Client: The target is a DUF4176 domain-containing protein from Lactobacillales: MLPIGSIVFLQEGSQKLMIISRSVVVEEQGRNVLFDYSASLYPLGINPERTYYFNKENIDKVIFEGYKDEEEERFQELYEQWLEDEGSRYPKGKVVGKDK

The starting binder is a nanobody: QVQLQESGGGLVQAGGSLRLSCTTSGFTSSIYILSWFRQAPGEEREFVGAIFVGSGLTYYADSVKGRFTISRDNAKNTFYLQMNSLKTEDTAVYYCAARVRELLSPGVIYEKTYWGQGTQVTVSS

Predicted structure:
């Protein structure tokens, strides 16, 4: 899993995205779905109008891998445990032509 | 029951002002972002502006910058959209939307957006 601050291109996108959250459960039309990442447009930053949700398989290229330390490694361990215990209840979210 | 209720819409002449209110109730999680959207008949819903509730930072669509201001009542669950220098193209149904965030676990975020029913704003020339 990529750390926060990582910069990527998506397979169907032409703009750099900066990862701002990982492991996001989003309610969509009455259903709770899991995305691996949420991101904002690089370099503009957080914009309430334009939050991008996607999964690792949607990433075309990693431009920059964000900062990692012992806290990041611990969070990834906790996330992996959560996926095994509870996360399987949530279907994966789908990116549907949403590169805006 | 989570509810958002807009009020304060109506008929106003161009150049006039209105203040919309969005009253929130039943939220068990903190609102992360409170946004205003608008939709004219036959058109897609358009972003108007937002406030990050924790920091108080605001963000506006280019079409309303300098004319519209979002604020909140610190002691109440009410948010406002002050609309000044209204134009006929501002005619729409205005919606407030609340995005909540909460932790499901230390590394997992839950997000949900709640929508109000809308209030009509009509700007006559």
């Amino acid at each position: 899993m990529l750390p926060i601050g990582s910069i990527v291109f998506l397979q169907e996108g032409s703009q750099k995205l900066m990862i701002i959250s990982r492991s996001v459960v989003v309610e969509e039309q009455g259903r709770n779905v899991l995305f691996d990442y949420s991101a904002s447009l690089y370099p503009l930053g957080i914009n309430p109008e334009r939050t991008y949700y996607f999964n690792k398989e949607n990433i075309d290229k990693v431009i920059f891998e964000g900062y990692k330390d012992e806290e990041e490694e611990r969070f990834q361990e906790l996330y992996e445990q959560w996926l095994e215990d509870e996360g399987s209840r949530y279907p994966k979210g789908k990116v549907v032509g949403k590169d805006k | 029951q989570v509810q958002l209720q807009e009020s304060g819409g109506g008929l106003v002449q161009a150049g006039g002002s209105l203040r919309l209110s969005c009253t929130t109730s039943g939220f068990t999680s903190s609102i992360y972002i409170l946004s205003w959207f608008r939709q004219a008949p036959g058109e897609e819903r358009e972003f108007v502006g937002a406030i990050f509730v924790g920091s108080g930072l605001t963000y506006y669509a280019d079409s309303v910058k300098g004319r519209f201001t979002i604020s909140r009542d610190n002691a109440k669950n009410t948010f406002y959209l002050q609309m000044n220098s209204l134009k006929t193209e501002d005619t729409a149904v205005y919606y407030c939307a609340a995005r909540v965030r909460e932790l499901l676990s230390p590394g997992v975020i839950y997000e949900k957006t709640y929508w109000g029913q809308g209030t009509q704003v009509t700007v006559s020339s």

Where do they meet?

Consultant: The structures and binding outcomes here all come from a model rather than from measurement. Numbering is sequential along each chain, not an antibody scheme.

The binder's CDR3 runs alongside a target strand, its Ile109 and Glu111 making backbone hydrogen bonds with the target's Ser23, Val25 and Glu27. Nearby, binder Val108 rests against Tyr79 and Trp82 on a target helix. CDR1 and CDR2 gather around a target loop containing Ile46, Asn47 and Pro48.

Client: What does F52Y/Y59F do?

Consultant: It gives a far better predicted binder and becomes the reference, the design that variants build on and are compared with. In CDR2, Tyr52 keeps the old contacts with target Ile46 and Pro48. Phe59 gives up a hydrogen bond to target Asn47, still lies against Asn47 and Pro48, and adds Ile46. Binder Ile109 also gains target Val24. Nonpolar packing may suit this loop, but neither swap is tested alone.

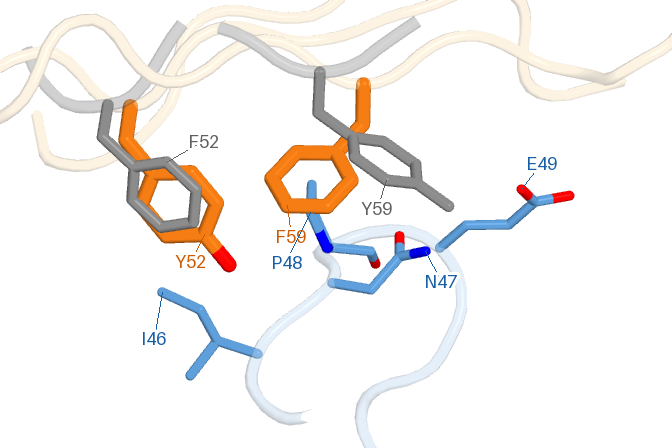
Y59F and F52Y beside target Ile46, Asn47, Pro48 and Glu49, with old side chains gray, new ones orange and target residues blue. The close-ups each come from a single predicted structure, whose polar contacts are dashed; the description keeps to bonds found in a majority of the models.

Client: And Y52D/S105N/T113I?

Consultant: This variant is a far poorer predicted binder. In the reference, Tyr52 covers target Ile46 and Pro48, while in CDR3 Ser105 meets target Trp82 and Thr113 grazes target Glu27. The variant has no reliable placement, so its contacts are unknown. Charged aspartate beside a nonpolar patch is one plausible cost.

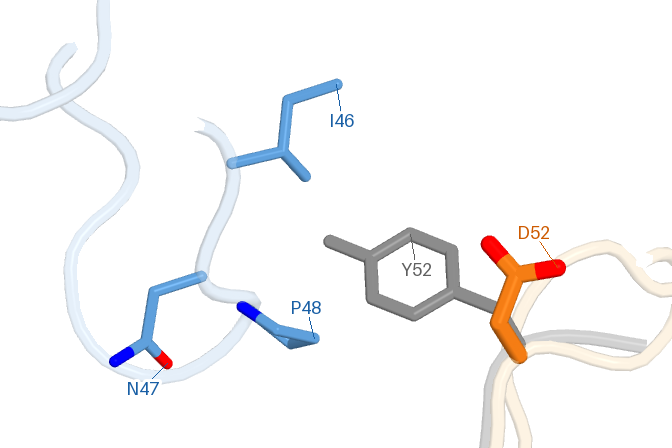
Y52D beside target Ile46, Asn47 and Pro48.

Client: How about S105M/Y110N, both in CDR3?

Consultant: Also a far poorer predicted binder, so the reference stays. The swaps replace the serine against target Trp82 and the tyrosine against target Val25. Asparagine probably covers valine less well than a ring does, but without a trustworthy structure, crowding by methionine is also possible.

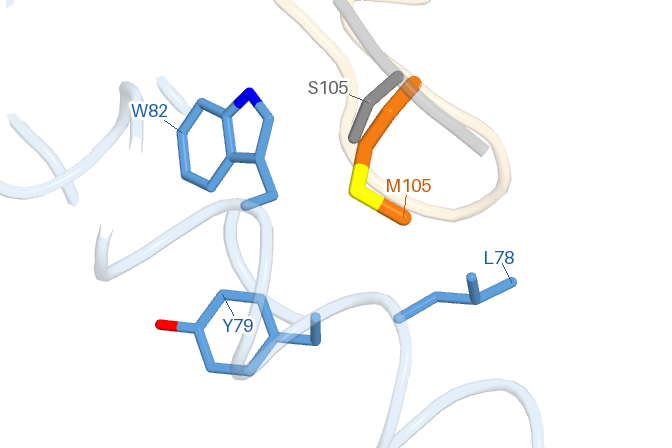
S105M near target Leu78, Tyr79 and Trp82.

Client: What happens with Y52R/F59L?

Consultant: The result is a much poorer predicted binder. Both CDR2 rings that cover target Ile46 and Pro48 are removed, and the model settles on no convincing arrangement. Arginine's charge or leucine's smaller surface could each suit that patch badly.

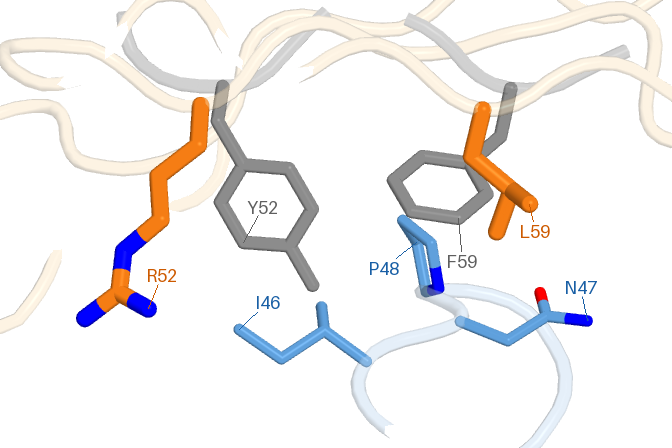
F59L and Y52R with target Ile46, Asn47 and Pro48.

Client: And Y52L/I109S/K112H?

Consultant: That makes a poorer predicted binder. Binder Leu52 keeps target Pro48 but loses Ile46, while His112 in CDR3 meets target Glu27 as lysine does. Ser109 preserves the backbone bonds to target Ser23 and Val25 but loses isoleucine's packing against Val24. Strand pairing may benefit from a nonpolar side chain here, though the other swaps cloud that reading.

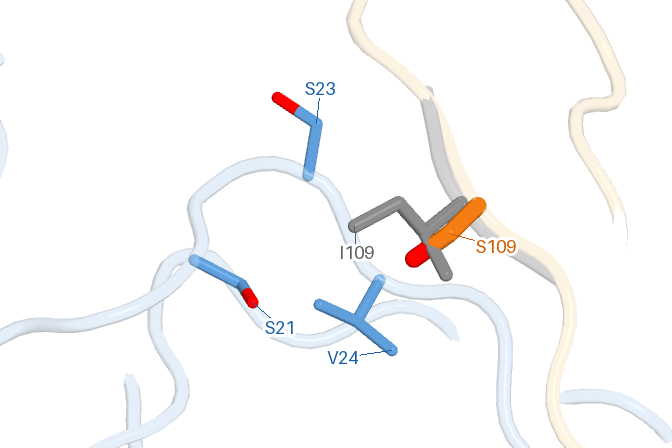
I109S beside target Ser21, Ser23 and Val24.

Client: Where does F59Y/Y110V land?

Consultant: It is a far poorer predicted binder, with no dependable structure. Position 59, against the target loop, returns to its starting tyrosine, and position 110 loses the ring lying on target Val25. Since the starting design docks with Tyr59, suspicion falls more on the short Val110, although the restored hydroxyl may cost something too.

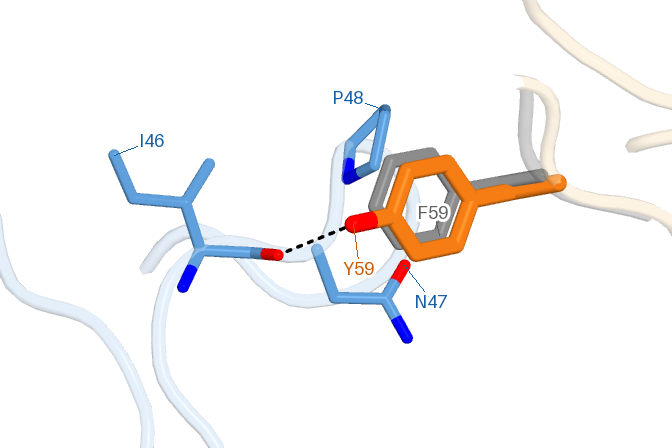
F59Y beside target Ile46, Asn47 and Pro48.

Client: What about Y52L/G107V/I109L?

Consultant: This is a better predicted binder, and all three swaps enter the reference. Gly107 in CDR3 only skims target Arg22, Ser23 and Phe75, whereas valine settles against Phe75, Leu78 and Tyr79 on the helix. Leu109 keeps the strand bonds and target Val24, and binder Tyr110 picks up target Glu27. Leu52 again loses target Ile46, so that loss is compatible with improvement. Covering the hydrophobic helix face is the likeliest benefit, although it is not isolated.

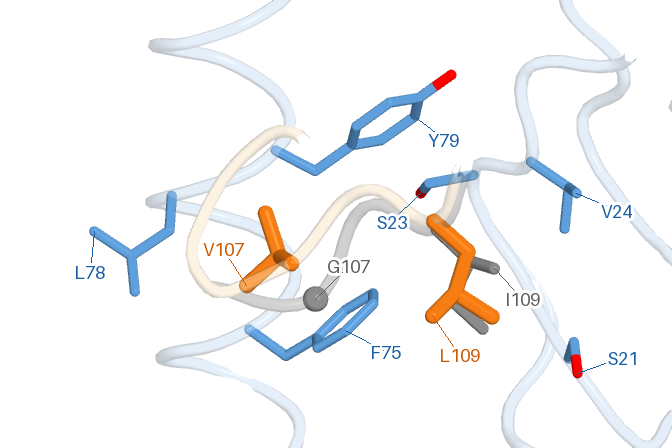
I109L and G107V with target Ser21, Ser23, Val24, Phe75, Leu78 and Tyr79.

Client: How does F59Q/V107I compare?

Consultant: It comes out a much poorer predicted binder. Binder Gln59 still touches target Pro48 but trades packing against Asn47 for a hydrogen bond. Ile107 meets the same helix residues as valine. Elsewhere, binder Leu52 gains target Ile46, binder Arg99 loses a hydrogen bond to target Tyr53, and binder Val108 leaves target Tyr79. A flexible polar side chain is probably a weak substitute for the ring at 59, but this variant cannot separate the swaps.

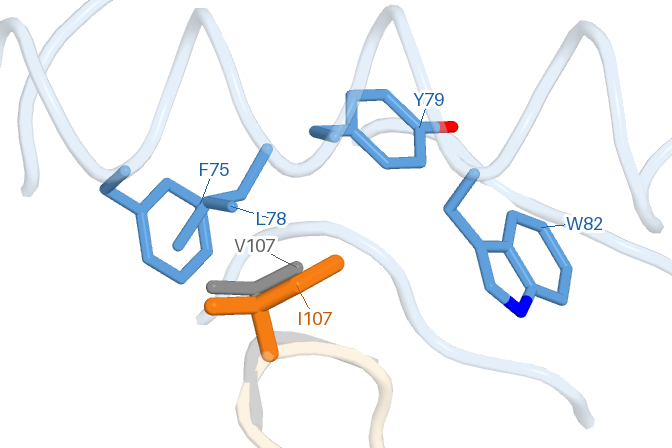
V107I beside target Phe75, Leu78, Tyr79 and Trp82.

Client: And R99M/V108K, in CDR3?

Consultant: A far poorer predicted binder results. Met99 cannot keep arginine's hydrogen bond to target Tyr53 and hardly reaches that residue. Lys108 retains target Trp82, exchanges Ser23 and Tyr79 for Val25, and hydrogen-bonds to Tyr90. New bonds also join binder Arg101 to target Ser21 and the Val107 backbone to target Ser23. These apparently fail to offset the lost bond, a charge among nonpolar residues, or both.

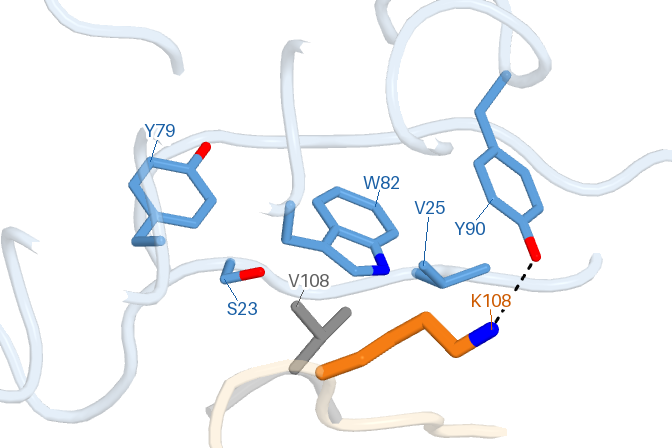
V108K among target Ser23, Val25, Tyr79, Trp82 and Tyr90.

Client: What does I33N/R101N give?

Consultant: A poorer predicted binder. Ile33 in CDR1 presses against target Pro48, which asparagine only brushes. Arg101 in CDR3 has just a marginal contact with target Ser21, and Asn101 has no lasting partner. Binder Tyr110 gains a hydrogen bond to target Asn32. Uncovering the proline seems the more likely cost.

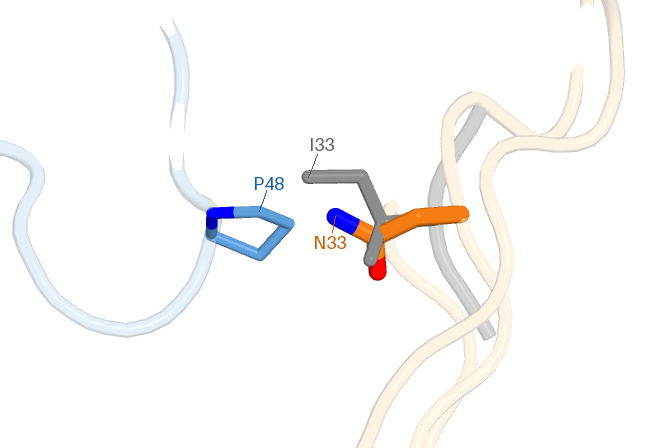
I33N beside target Pro48.

Client: How about V107Y/E111I?

Consultant: That variant is a poorer predicted binder too. Binder Tyr107 holds target Phe75 and Leu78 but misses Tyr79, despite being larger than valine. Ile111 keeps the backbone pairing and the packing against target Val24 and Tyr53, yet cannot make glutamate's hydrogen bond to Tyr53. Binder Arg99 loses its bond to that tyrosine as well. Either an awkward fit on the helix or the broken polar links could be responsible.

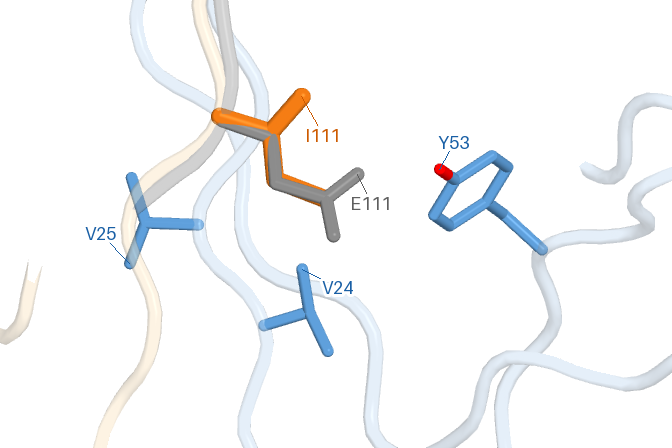
E111I with target Val24, Val25 and Tyr53.

Client: And Y32I/V107I?

Consultant: The pair yields a better predicted binder and is carried into the reference. Tyr32 in CDR1 grazes target Tyr53, while Ile32 has no consistent contact. Ile107 lies against target Phe75, Leu78 and Tyr79 as valine does, and binder Val108 loses Tyr79. The contacts do not explain the gain, though isoleucine may fill the helix face more fully. Because V107I is tolerated here, Gln59 now looks the likelier culprit in F59Q/V107I.

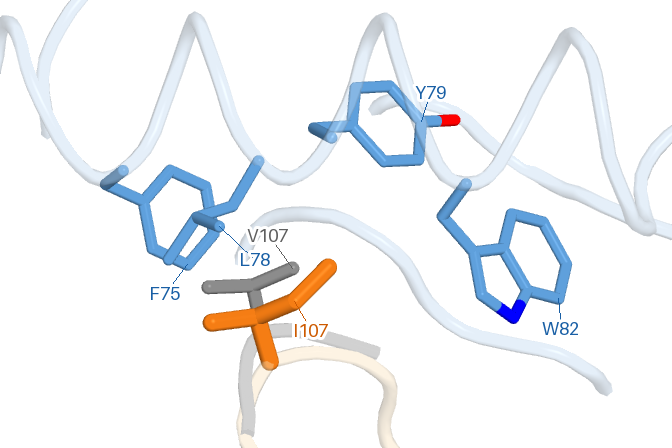
V107I with target Phe75, Leu78, Tyr79 and Trp82.

Client: What happens with I107V/Y110V?

Consultant: It is a far poorer predicted binder. Val107 keeps the same helix partners, and binder Val108 regains target Tyr79. Val110 still meets target Val25 but falls short of Glu27, and binder Leu109 slips off target Val24. Valine at 107 serves well in the previous reference, so the missing Tyr110 ring is probably the larger loss, in keeping with the earlier swaps there.

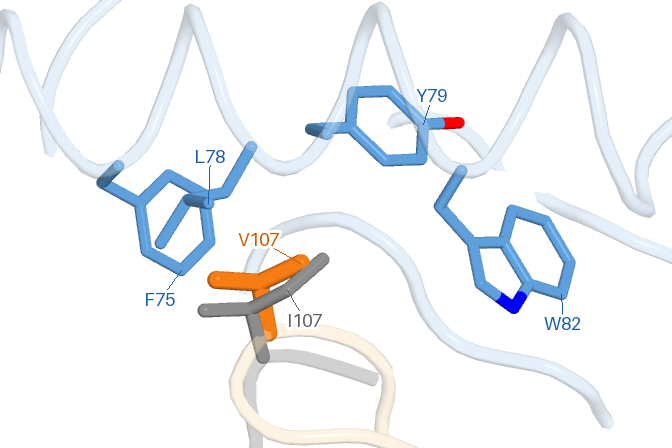
I107V beside target Phe75, Leu78, Tyr79 and Trp82.

Client: And I33L/R99L/T113G?

Consultant: Together they make a poorer predicted binder. Leu33 stays on target Pro48, although binder Leu52 comes away from it. Leu99 loses arginine's hydrogen bond to target Tyr53 and finds nothing in its place. Gly113, like threonine, only skims target Glu27. The lost bond, altered packing around the proline or a looser CDR3 backbone could each contribute.

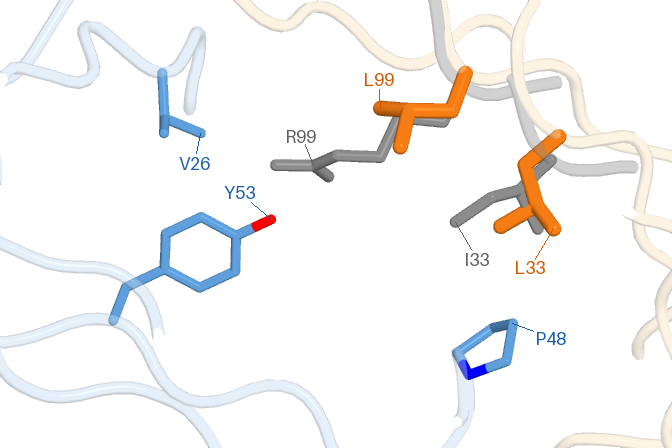
I33L and R99L with target Val26, Pro48 and Tyr53.

Client: How does I107T/V108I fare?

Consultant: Against the reference, it is a poorer predicted binder. Thr107 keeps target Phe75 and Leu78 but drops Tyr79. Ile108 stays on target Trp82 and shifts from Ser23 to Tyr79. A smaller, hydroxyl-bearing residue at 107 probably suits this greasy surface less, though extra bulk at 108 may matter too.

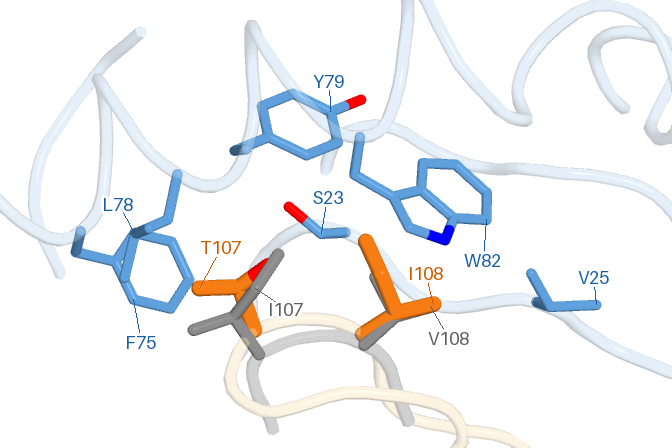
I107T and V108I with target Ser23, Val25, Phe75, Leu78, Tyr79 and Trp82.

Client: What about A50V/E111K?

Consultant: That gives a much poorer predicted binder, and the contacts do not show why. Val50 in CDR2 touches target Pro48 as alanine does. Lys111 keeps glutamate's packing, its backbone pairing and even a hydrogen bond to target Tyr53, while binder Tyr110 adds target Asn32. Reversing the charge near binder Arg99 might be unfavorable, or valine might crowd the proline.

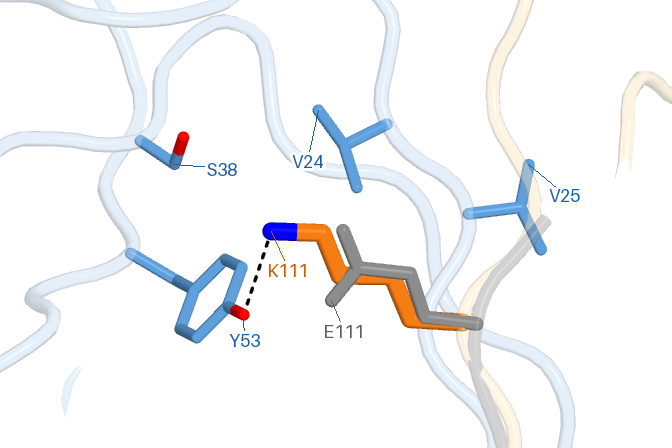
E111K beside target Val24, Val25, Ser38 and Tyr53.

Client: And Y110M/E111S/K112P?

Consultant: This is a far poorer predicted binder, which the model cannot place with confidence. In the reference, this stretch lies along target Val24, Val25 and Glu27 and bonds to Tyr53. The swaps remove the ring at 110, shorten the side chain at 111 and introduce a proline, which could distort the paired strand.

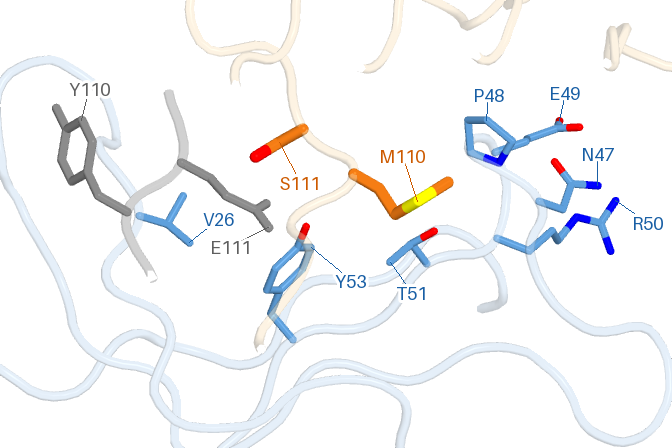
E111S and Y110M laid onto the reference's pose, with target Val26, Asn47, Pro48, Glu49, Arg50, Thr51 and Tyr53.

Client: Which design is best overall?

Consultant: The one reached with Y32I/V107I. It carries Y32I/F52L/Y59F/G107I/I109L relative to the start and is a far better predicted binder, with a confidently modelled interface.

Its sequence is: QVQLQESGGGLVQAGGSLRLSCTTSGFTSSIIILSWFRQAPGEEREFVGAILVGSGLTFYADSVKGRFTISRDNAKNTFYLQMNSLKTEDTAVYYCAARVRELLSPIVLYEKTYWGQGTQVTVSS

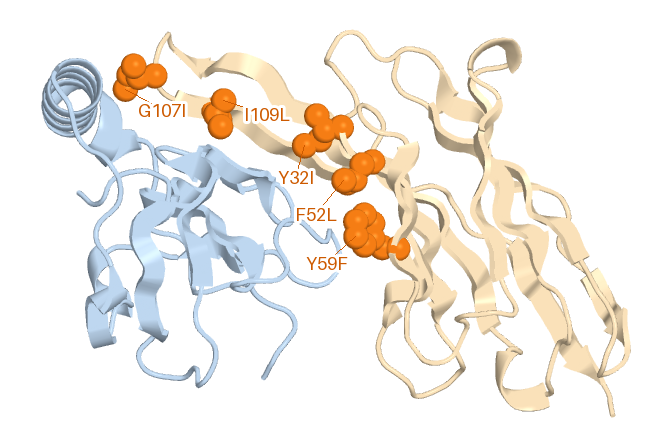
The whole final complex, with the target pale blue, the binder pale orange and side chains that differ from the start as orange spheres.

Client: So what does this target want from a binder?

Consultant: The predictions favor a CDR3 whose backbone at 109 and 111 pairs with target Ser23, Val25 and Glu27. Along that strand they favor leucine or isoleucine at 109 against target Val24, tyrosine at 110 across target Val25 and Glu27, and Glu111 and Arg99 both bonding to target Tyr53.

On the helix, they favor a branched nonpolar residue at binder position 107, covering target Phe75, Leu78 and Tyr79, with Val108 against target Trp82. Around target Pro48, they favor a nonpolar cradle of binder Ile33, Ala50, Leu52 and Phe59, in which position 52 need not be aromatic.

The poorer predicted binders suggest avoiding charge at 52 or 108, polar replacements at 33, 59, 107 or 109, proline at 112, and loss of Arg99, Tyr110 or Glu111. Since every variant combines swaps, each of these preferences remains an inference.